What a nanobody needs to hold the serine face of an archaeal carrier protein

What does it take to grip a surface built around one serine, with greasy side chains beside it and acidic ones close by? In carrier proteins, this serine is typically where the phosphopantetheine arm is attached. The target is a carrier domain-containing protein from Archaea, possibly one domain of a longer chain, and the binder is a nanobody. Every structure and every outcome described here is a model's prediction, not a laboratory measurement.

Target sequence: MTDFEDKLLEILSKVLLLEKNAISDDLRRKDFEAWDSMAHLIIVSEIENEFEIFFEDEEVIDLWTVGDIKKVLSTKLSP

Starting binder sequence: EVQLVESGGGLVQAGGSLRLSCVASGIDVSTGFLAWYRQPPGNERDWVATIYRGLTLYADSVKGRFTVSRDNAKNTLYLQMNSLEPEDTATYYCWDVLNQIWGQGTLVTVSS

This is the structural model for those sequences.
């Protein structure tokens, strides 16, 4: 049950330049400098490609933390 | 092979408007992850705007003045630039974010 979380952490680690073990659910865009608006769209696009899913525009705007991403992604992977 | 070709640059007076085009081949602009950058003379390349599907992002310095759009039938990305200032003088580049491909650039000069 951690397969999608591990793949998510790989994406976040690559884009944000953090070790996987430094990425907590509380990590928040705009609070973490490397997670700017461009990085956010790169992260979203990589998740959509990796998992073959689609975020609605409103969802993209409302994703603020790693926890938010996990919650929404989990919902899309469990129809 | 991905290729991006910018056009529409030129000389314009401050306060004027200009529309840049980026014609793409090898990718589909309607689903592409595309950006505009600019390089002022003697300076580094700066981010201007990004489009991904229905989402657009703009640098603070251009918000409210510049608009990104696309024409899927022509496979072309546009940058509409209004209320131009001399500080907008730069070579403008179209960039494919995921494939990391740049266009050749088009020069915009804004005279005071």
């Amino acid at each position: 049950m951690t397969d999608f979380e591990d793949k998510l952490l790989e994406i976040l680690s690559k884009v944000l330049l953090l070790e996987k073990n430094a990425i907590s659910d509380d990590l928040r865009r705009k609070d973490f400098e490397a997670w700017d608006s461009m990085a956010h769209l790169i992260i979203v696009s990589e998740i959509e490609n990796e998992f073959e899913i689609f975020f609605e525009d409103e969802e993209v705007i409302d994703l603020w933390t790693v926890g938010d991403i996990k919650k929404v992604l989990s919902t899309k992977l469990s129809p | 092979e991905v290729q991006l070709v910018e056009s529409g640059g030129g000389l314009v007076q401050a306060g004027g408007s200009l529309r840049l085009s980026c014609v793409a081949s090898g990718i589909d602009v309607s689903t592409g992850f595309l950006a505009w950058y600019r390089q002022p003379p003697g300076n580094e390349r700066d981010w201007v705007a990004t489009i991904y599907r229905g989402l657009t992002l703009y640098a603070d310095s251009v918000k409210g003045r510049f608009t990104v759009s696309r024409d899927n039938a022509k496979n072309t990305l546009y940058l509409q630039m209004n209320s131009l200032e001399p500080e907008d003088t730069a070579t403008y580049y179209c960039w494919d974010v995921l494939n990391q491909i740049w266009g050749q650039g088009t020069l915009v000069t804004v005279s005071s």

The serine is the target's Ser37. Around it, target helices present Met38, Leu41, Ile42, Val44 and Ser45, with acidic Glu48 further along. Target loop residues Phe54 and Phe55 lie near another helical patch, Asp57, Val60 and Ile61. In the starting binder, Phe33 in CDR1 rests on Met38, Leu41, Ile42 and Ser45. In CDR2, Arg53 forms a salt bridge with Glu48, Leu55 sits against Asp57 and Val60, and Leu57 covers Ser37 and Leu41. Val97 in CDR3 meets Ile42. Each mutant below is compared with the running best, which at first is this starting design.

What happens if two neighbors in CDR2 and one residue in CDR3 change together, as Gly54Asn + Leu55Lys + Val97Met?

Result: this mutant ranks worse, and the running best stays. Leu55 had been touching Asp57 and Val60, and Val97 had been touching Ile42, but the model finds no reliable placement for the new version. Lysine's charge may suit Val60 poorly, though the three swaps cannot be separated.

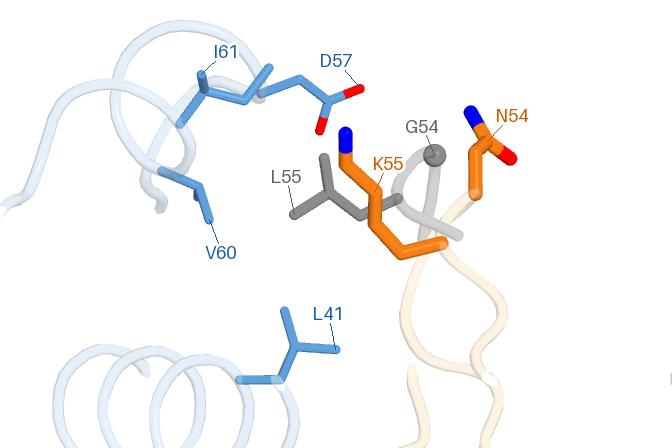
Binder swaps Leu55Lys and Gly54Asn near target Leu41, Asp57, Val60 and Ile61, with old side chains gray, new ones orange and the target blue. Each close-up shows one of several predicted models, with close polar atoms joined by dashes; the description keeps to bonds found in a majority of the models.

Does the exact shape of a greasy CDR3 side chain matter? Try Leu98Met.

Result: it ranks about the same and is predicted to be harmless, so the running best is kept. Both leucine and methionine make only marginal contact with Ser45 here. Exchanging one nonpolar side chain for another probably alters little where so little is touched.

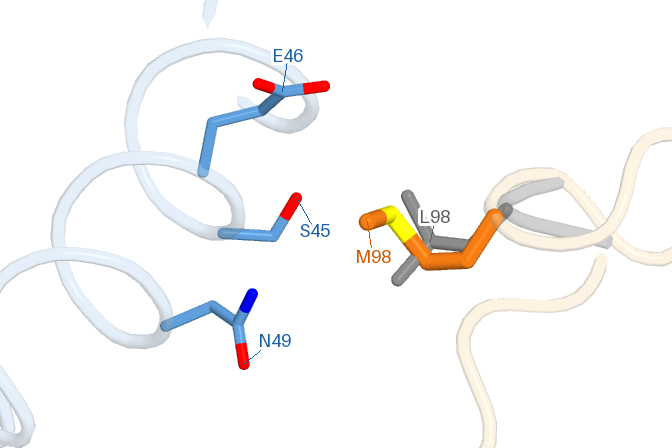
Binder swap Leu98Met beside target Ser45, Glu46 and Asn49.

What if the binder trades two aromatic rings and an arginine for other chemistry, with Phe33Ile in CDR1 and Tyr52Leu + Arg53His in CDR2?

Result: this mutant ranks far better and becomes the running best, with all three swaps carried forward. Ile33 keeps Leu41, Ile42 and Ser45 but leaves Met38. Leu52 gives up Tyr52's hydrogen bond to Glu48 and settles against Leu41, Val44 and Ser45. His53 replaces Arg53's salt bridge with hydrogen bonds to Glu48 and Asp57, while keeping Phe54 and the backbone of Phe55. Elsewhere, the backbone of Gly54 now bonds to Asp57, Leu55 reaches Leu41, and Leu57 reaches Met38. Nonpolar Leu52 plausibly suits Leu41 and Val44, but the gain belongs to the set.

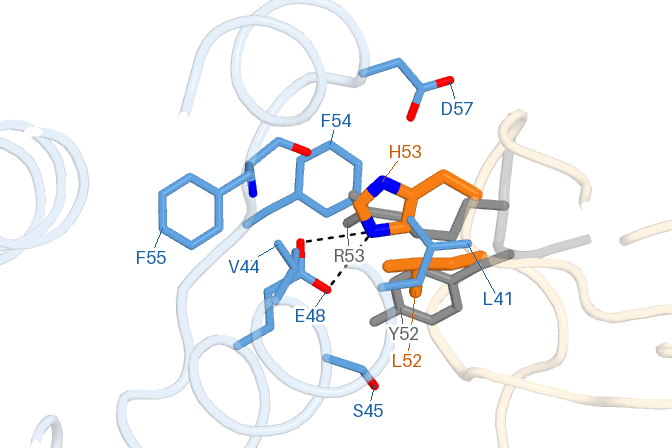
Binder swaps Arg53His and Tyr52Leu near target Leu41, Val44, Ser45, Glu48, Phe54, Phe55 and Asp57.

Can a polar side chain stand in for a greasy one at the end of CDR2, as in Leu57Asn?

Result: it ranks far worse, and the running best is unchanged. Leu57 had been covering Ser37, Met38 and Leu41; with Asn57 the model no longer commits to a binding position. A polar amide is likely a poor partner for Met38 and Leu41, and here no other swap shares the blame.

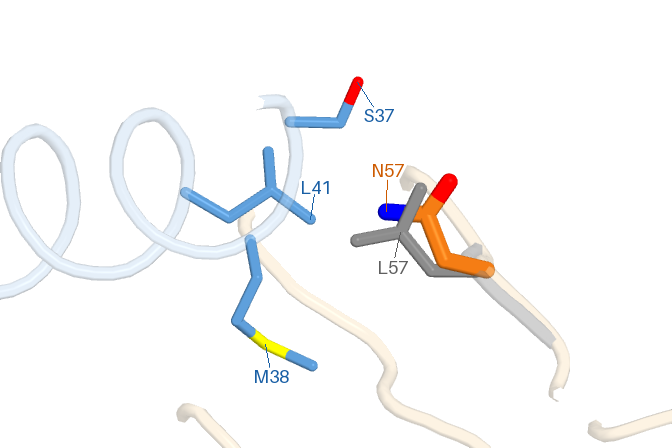
Binder swap Leu57Asn, laid onto the earlier design's pose, near target Ser37, Met38 and Leu41.

Could a large ring replace glycine in CDR2 if its neighbor changes only in shape? The mutant is Gly54Tyr + Leu55Ile.

Result: this pair ranks worse and is not kept. The backbone of Gly54 had been hydrogen bonded to Asp57, whereas Tyr54 just grazes that residue. Ile55 still meets Leu41, Asp57 and Val60 but loses Ile61. The much bulkier residue at 54 may disturb the fit, although either swap could contribute.

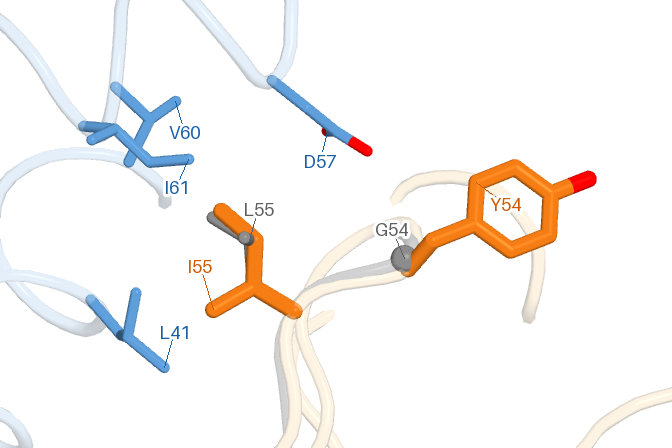
Binder swaps Leu55Ile and Gly54Tyr near target Leu41, Asp57, Val60 and Ile61.

Now that the running best has changed, how does it respond to a polar residue in CDR3, Leu98Asn?

Result: predicted to be harmful, this swap ranks worse and is dropped. Leu98 now lies against Ser45, Glu46 and Asn49. Asn98 gains a hydrogen bond to Ser45 but loses its contact with Glu46 and Asn49. The new bond apparently does not repay the lost nonpolar packing.

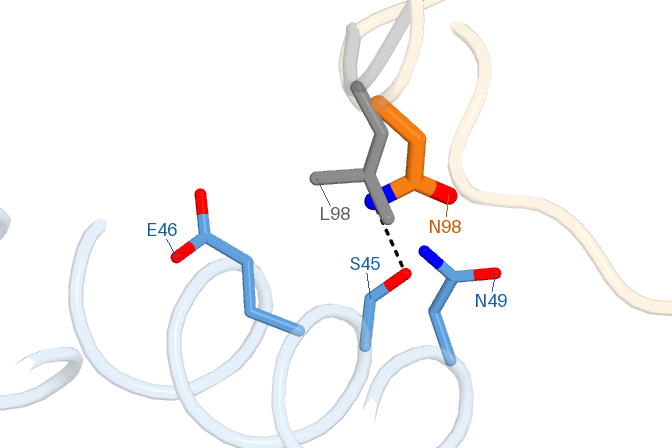
Binder swap Leu98Asn near target Ser45, Glu46 and Asn49.

What about an acid in CDR2 together with an aromatic ring in CDR3, Gly54Asp + Leu98Phe?

Result: the mutant ranks worse, leaving the running best in place. Asp54 puts a negative charge close to the target's own negative Asp57, where Gly54 had offered a backbone hydrogen bond. Phe98 keeps Asn49 but loses Ser45 and Glu46. Charge repulsion is a likely part of the problem, but the pair does not show how much.

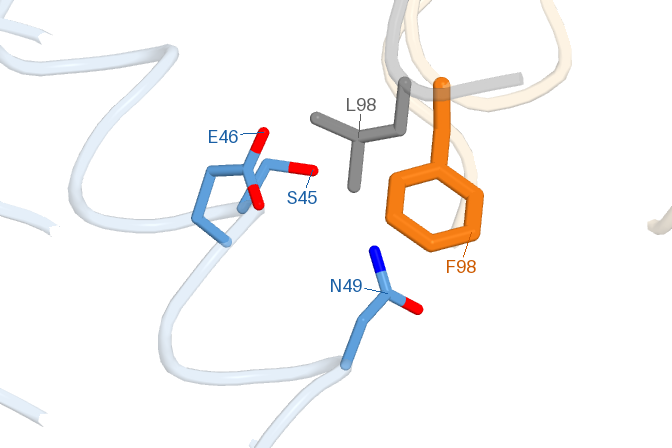
Binder swap Leu98Phe near target Ser45, Glu46 and Asn49.

How much does a slightly smaller side chain matter in CDR1? Consider Ile33Val.

Result: it ranks worse, so Ile33 remains. Isoleucine had been reaching Leu41, Ile42 and Ser45; Val33 holds only Ser45, adding a hydrogen bond from its own backbone. Leu52 also loses Ser45. The smaller side chain probably fills less of the greasy surface.

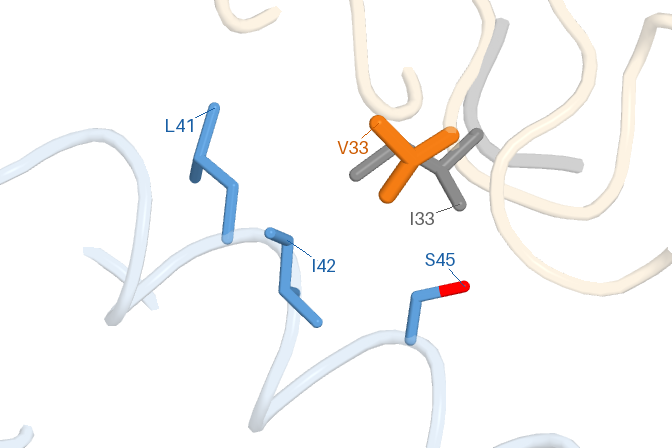
Binder swap Ile33Val near target Leu41, Ile42 and Ser45.

Would CDR2 tolerate three modest-looking changes at once, Leu52Thr + Gly54Ala + Leu57Ile?

Result: this mutant ranks far worse and is set aside. Before the change, Leu52 meets Leu41, Val44 and Ser45, the backbone of Gly54 bonds to Asp57, and Leu57 covers Ser37, Met38 and Leu41. Afterward there is no dependable pose to read. Threonine's polarity may fit poorly beside Leu41 and Val44, but the blame cannot be divided.

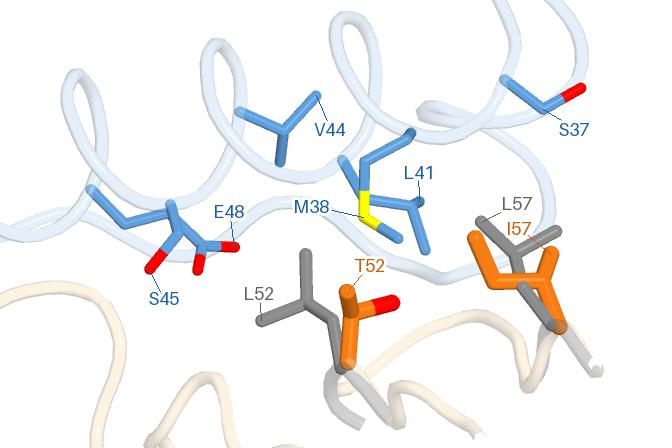
Binder swaps Leu52Thr and Leu57Ile, laid onto the earlier design's pose, near target Ser37, Met38, Leu41, Val44, Ser45 and Glu48.

If every replacement stays greasy, is the interface safe? Test Ile33Leu + Leu55Val + Leu57Val.

Result: the combination ranks far worse, and the running best stands. Leu33 keeps the same neighbors as Ile33. Val55, however, loses Leu41 and Ile61, and Val57 loses Met38. Thr50 gains Leu41, while His53 loses its hydrogen bond to Asp57. The shorter valines may leave parts of the surface uncovered, though the swaps were not tested apart.

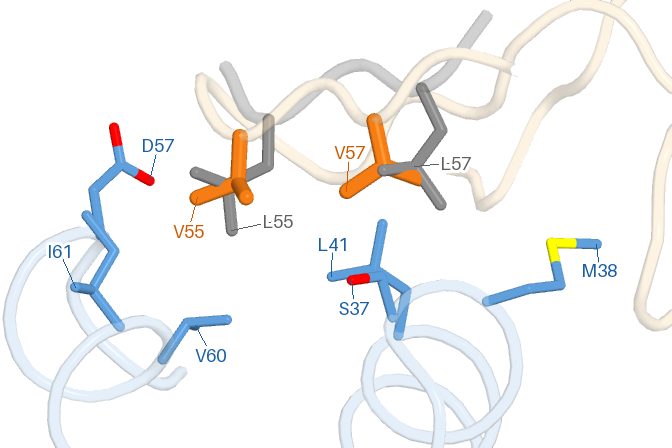
Binder swaps Leu55Val and Leu57Val near target Ser37, Met38, Leu41, Asp57, Val60 and Ile61.

What if isoleucine takes over two adjoining CDR2 positions, Leu52Ile + His53Ile?

Result: it ranks far worse and is rejected. His53 had been hydrogen bonding to Glu48, Asp57 and the backbone of Phe55 while touching Phe54, and Leu52 had been lying on Leu41, Val44 and Ser45. The model gives no trustworthy arrangement for the replacement. Isoleucine's side chain cannot hydrogen bond, a likely handicap at 53, but Leu52Ile may also matter.

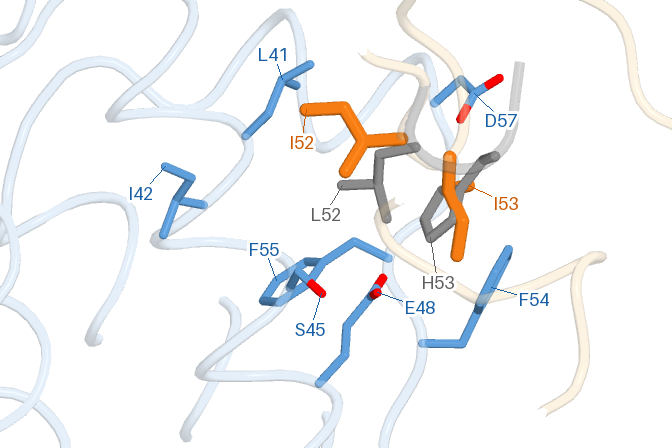
Binder swaps Leu52Ile and His53Ile, laid onto the earlier design's pose, near target Leu41, Ile42, Ser45, Glu48, Phe54, Phe55 and Asp57.

Can CDR2 accept a negative charge while CDR3 takes on a ring, as in Leu52Glu + Leu98Tyr?

Result: this pair is predicted to be strongly harmful, ranks far worse, and is not adopted. It replaces Leu52, which rests on Leu41, Val44 and Ser45, and Leu98, which meets Ser45, Glu46 and Asn49, and the binding position becomes uncertain. A charged glutamate is probably unsuited to Leu41 and Val44, though tyrosine's share is unknown.

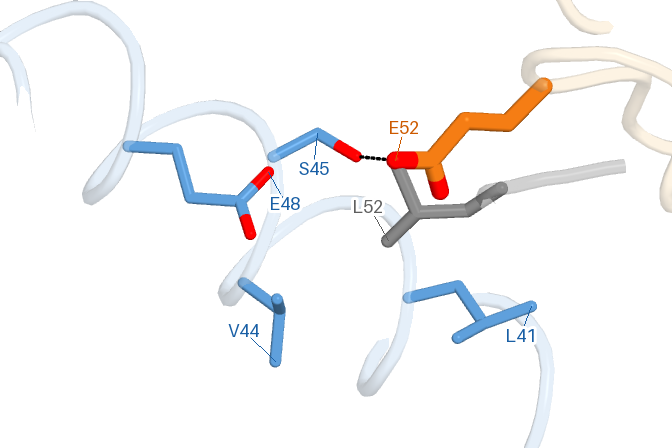
Binder swap Leu52Glu near target Leu41, Val44, Ser45 and Glu48.

What might a positive charge do in CDR1, where the running best has a serine with no steady contact? The swap is Ser30Arg.

Result: it ranks better, and Arg30 joins the running best. Arg30 itself only skims Phe54, while neighboring Thr31 now rests against that ring. The added touch may help, but these small contact changes do not fully explain the gain.

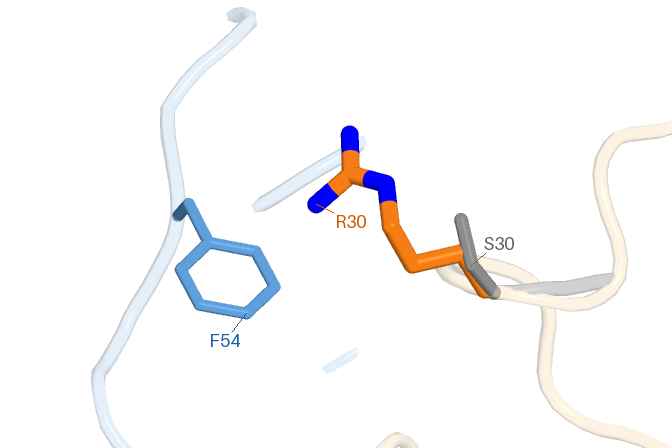
Binder swap Ser30Arg near target Phe54.

What follows from putting a proline in CDR1 and another arginine in CDR3, Thr31Pro + Asn99Arg?

Result: the mutant ranks better, so both swaps are carried forward. Yet Pro31 loses Thr31's contact with Phe54, and Arg99, like Asn99, has no steady partner. His53 now lies against Glu48 but loses its hydrogen bonds to Asp57 and the backbone of Phe55. The contacts do not account for this improvement, and the two swaps are not separated.

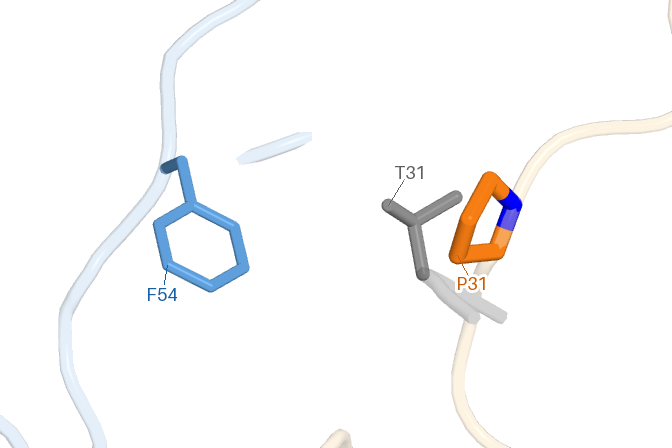
Binder swap Thr31Pro near target Phe54.

How does the new running best take a small polar residue in CDR3, Leu98Ser?

Result: Leu98Ser ranks far worse, and leucine stays. Leu98 had been set against Ser45, Glu46 and Asn49; with Ser98 the model loses confidence in the whole pose. Serine is smaller and more polar, so it probably cannot replace leucine's nonpolar coverage.

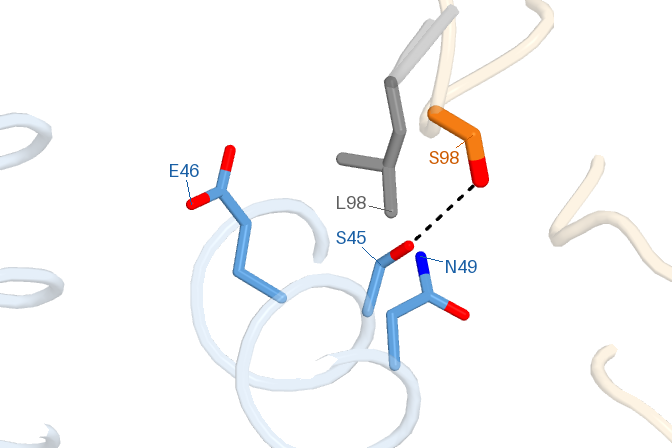
Binder swap Leu98Ser near target Ser45, Glu46 and Asn49.

With acidic residues so near, should CDR2 have its arginine back, through His53Arg?

Result: it ranks far worse, and His53 is retained. Arg53 forms salt bridges with Glu48 and Asp57 and hydrogen bonds to the backbone of Phe55, whereas His53 bonds to Glu48 and rests on Glu48 and Phe54. The loss of contact with Phe54 may count, but the listed contacts leave so large a drop unexplained.

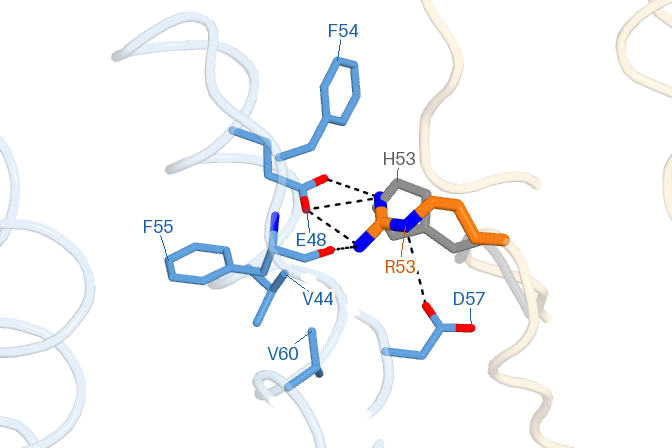
Binder swap His53Arg near target Val44, Glu48, Phe54, Phe55, Asp57 and Val60.

Does CDR2 have room for more bulk and more grease, in Thr50Val + Leu52Phe + Leu55Tyr?

Result: this mutant ranks far worse, so the running best survives intact. Thr50 had been touching Met38, Leu52 had been on Leu41, Val44 and Ser45, and Leu55 had been on Leu41, Asp57, Val60 and Ile61. None of these can be traced reliably afterward. The larger rings may not fit where the leucines did, but the test does not isolate them.

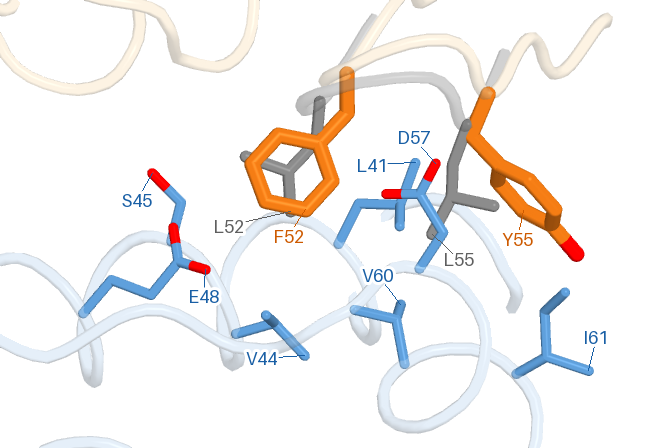
Binder swaps Leu52Phe and Leu55Tyr near target Leu41, Val44, Ser45, Glu48, Asp57, Val60 and Ile61.

The overall best is therefore the design carrying Ser30Arg + Thr31Pro + Phe33Ile + Tyr52Leu + Arg53His + Asn99Arg. It ranks far better than the starting binder, and its interface is predicted with confidence.

Final binder sequence: EVQLVESGGGLVQAGGSLRLSCVASGIDVRPGILAWYRQPPGNERDWVATILHGLTLYADSVKGRFTVSRDNAKNTLYLQMNSLEPEDTATYYCWDVLRQIWGQGTLVTVSS

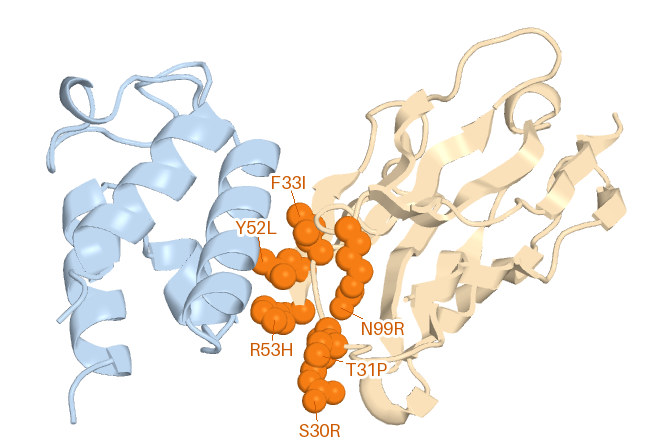
The whole final complex, with the target pale blue, the binder pale orange and the side chains that differ from the start shown as orange spheres.

So what does this target want from a binder? The predictions favor a greasy core of well-fitted side chains. Leu57 over Ser37, Met38 and Leu41 has the clearest support, since asparagine alone ranks far worse. Ile33 suits Leu41 and Ile42, and even trimming it to valine hurts. Leu98 should stay nonpolar: asparagine and serine each fail alone, while methionine was harmless only in the starting design, where the contact was slight.

Leu52 against Leu41 and Val44, and Leu55 against Leu41, Val60 and Ile61, also look valuable. Their replacements in the later designs all rank worse, but always in company, so the evidence is less direct. The same doubt covers Gly54, whose backbone bonds to Asp57; an acid there is best avoided.

At 53, the predictions favor histidine, which can meet both Glu48 and Phe54. Arginine ranks far worse there in the later design despite its salt bridges, so matching charges is not enough. Arg30 is predicted to be helpful, as is the pair Pro31 and Arg99, for reasons the contacts leave open. Trp47, touching Met38, was never varied, and Thr50 and Val97 changed only alongside other residues, so their importance remains unsettled.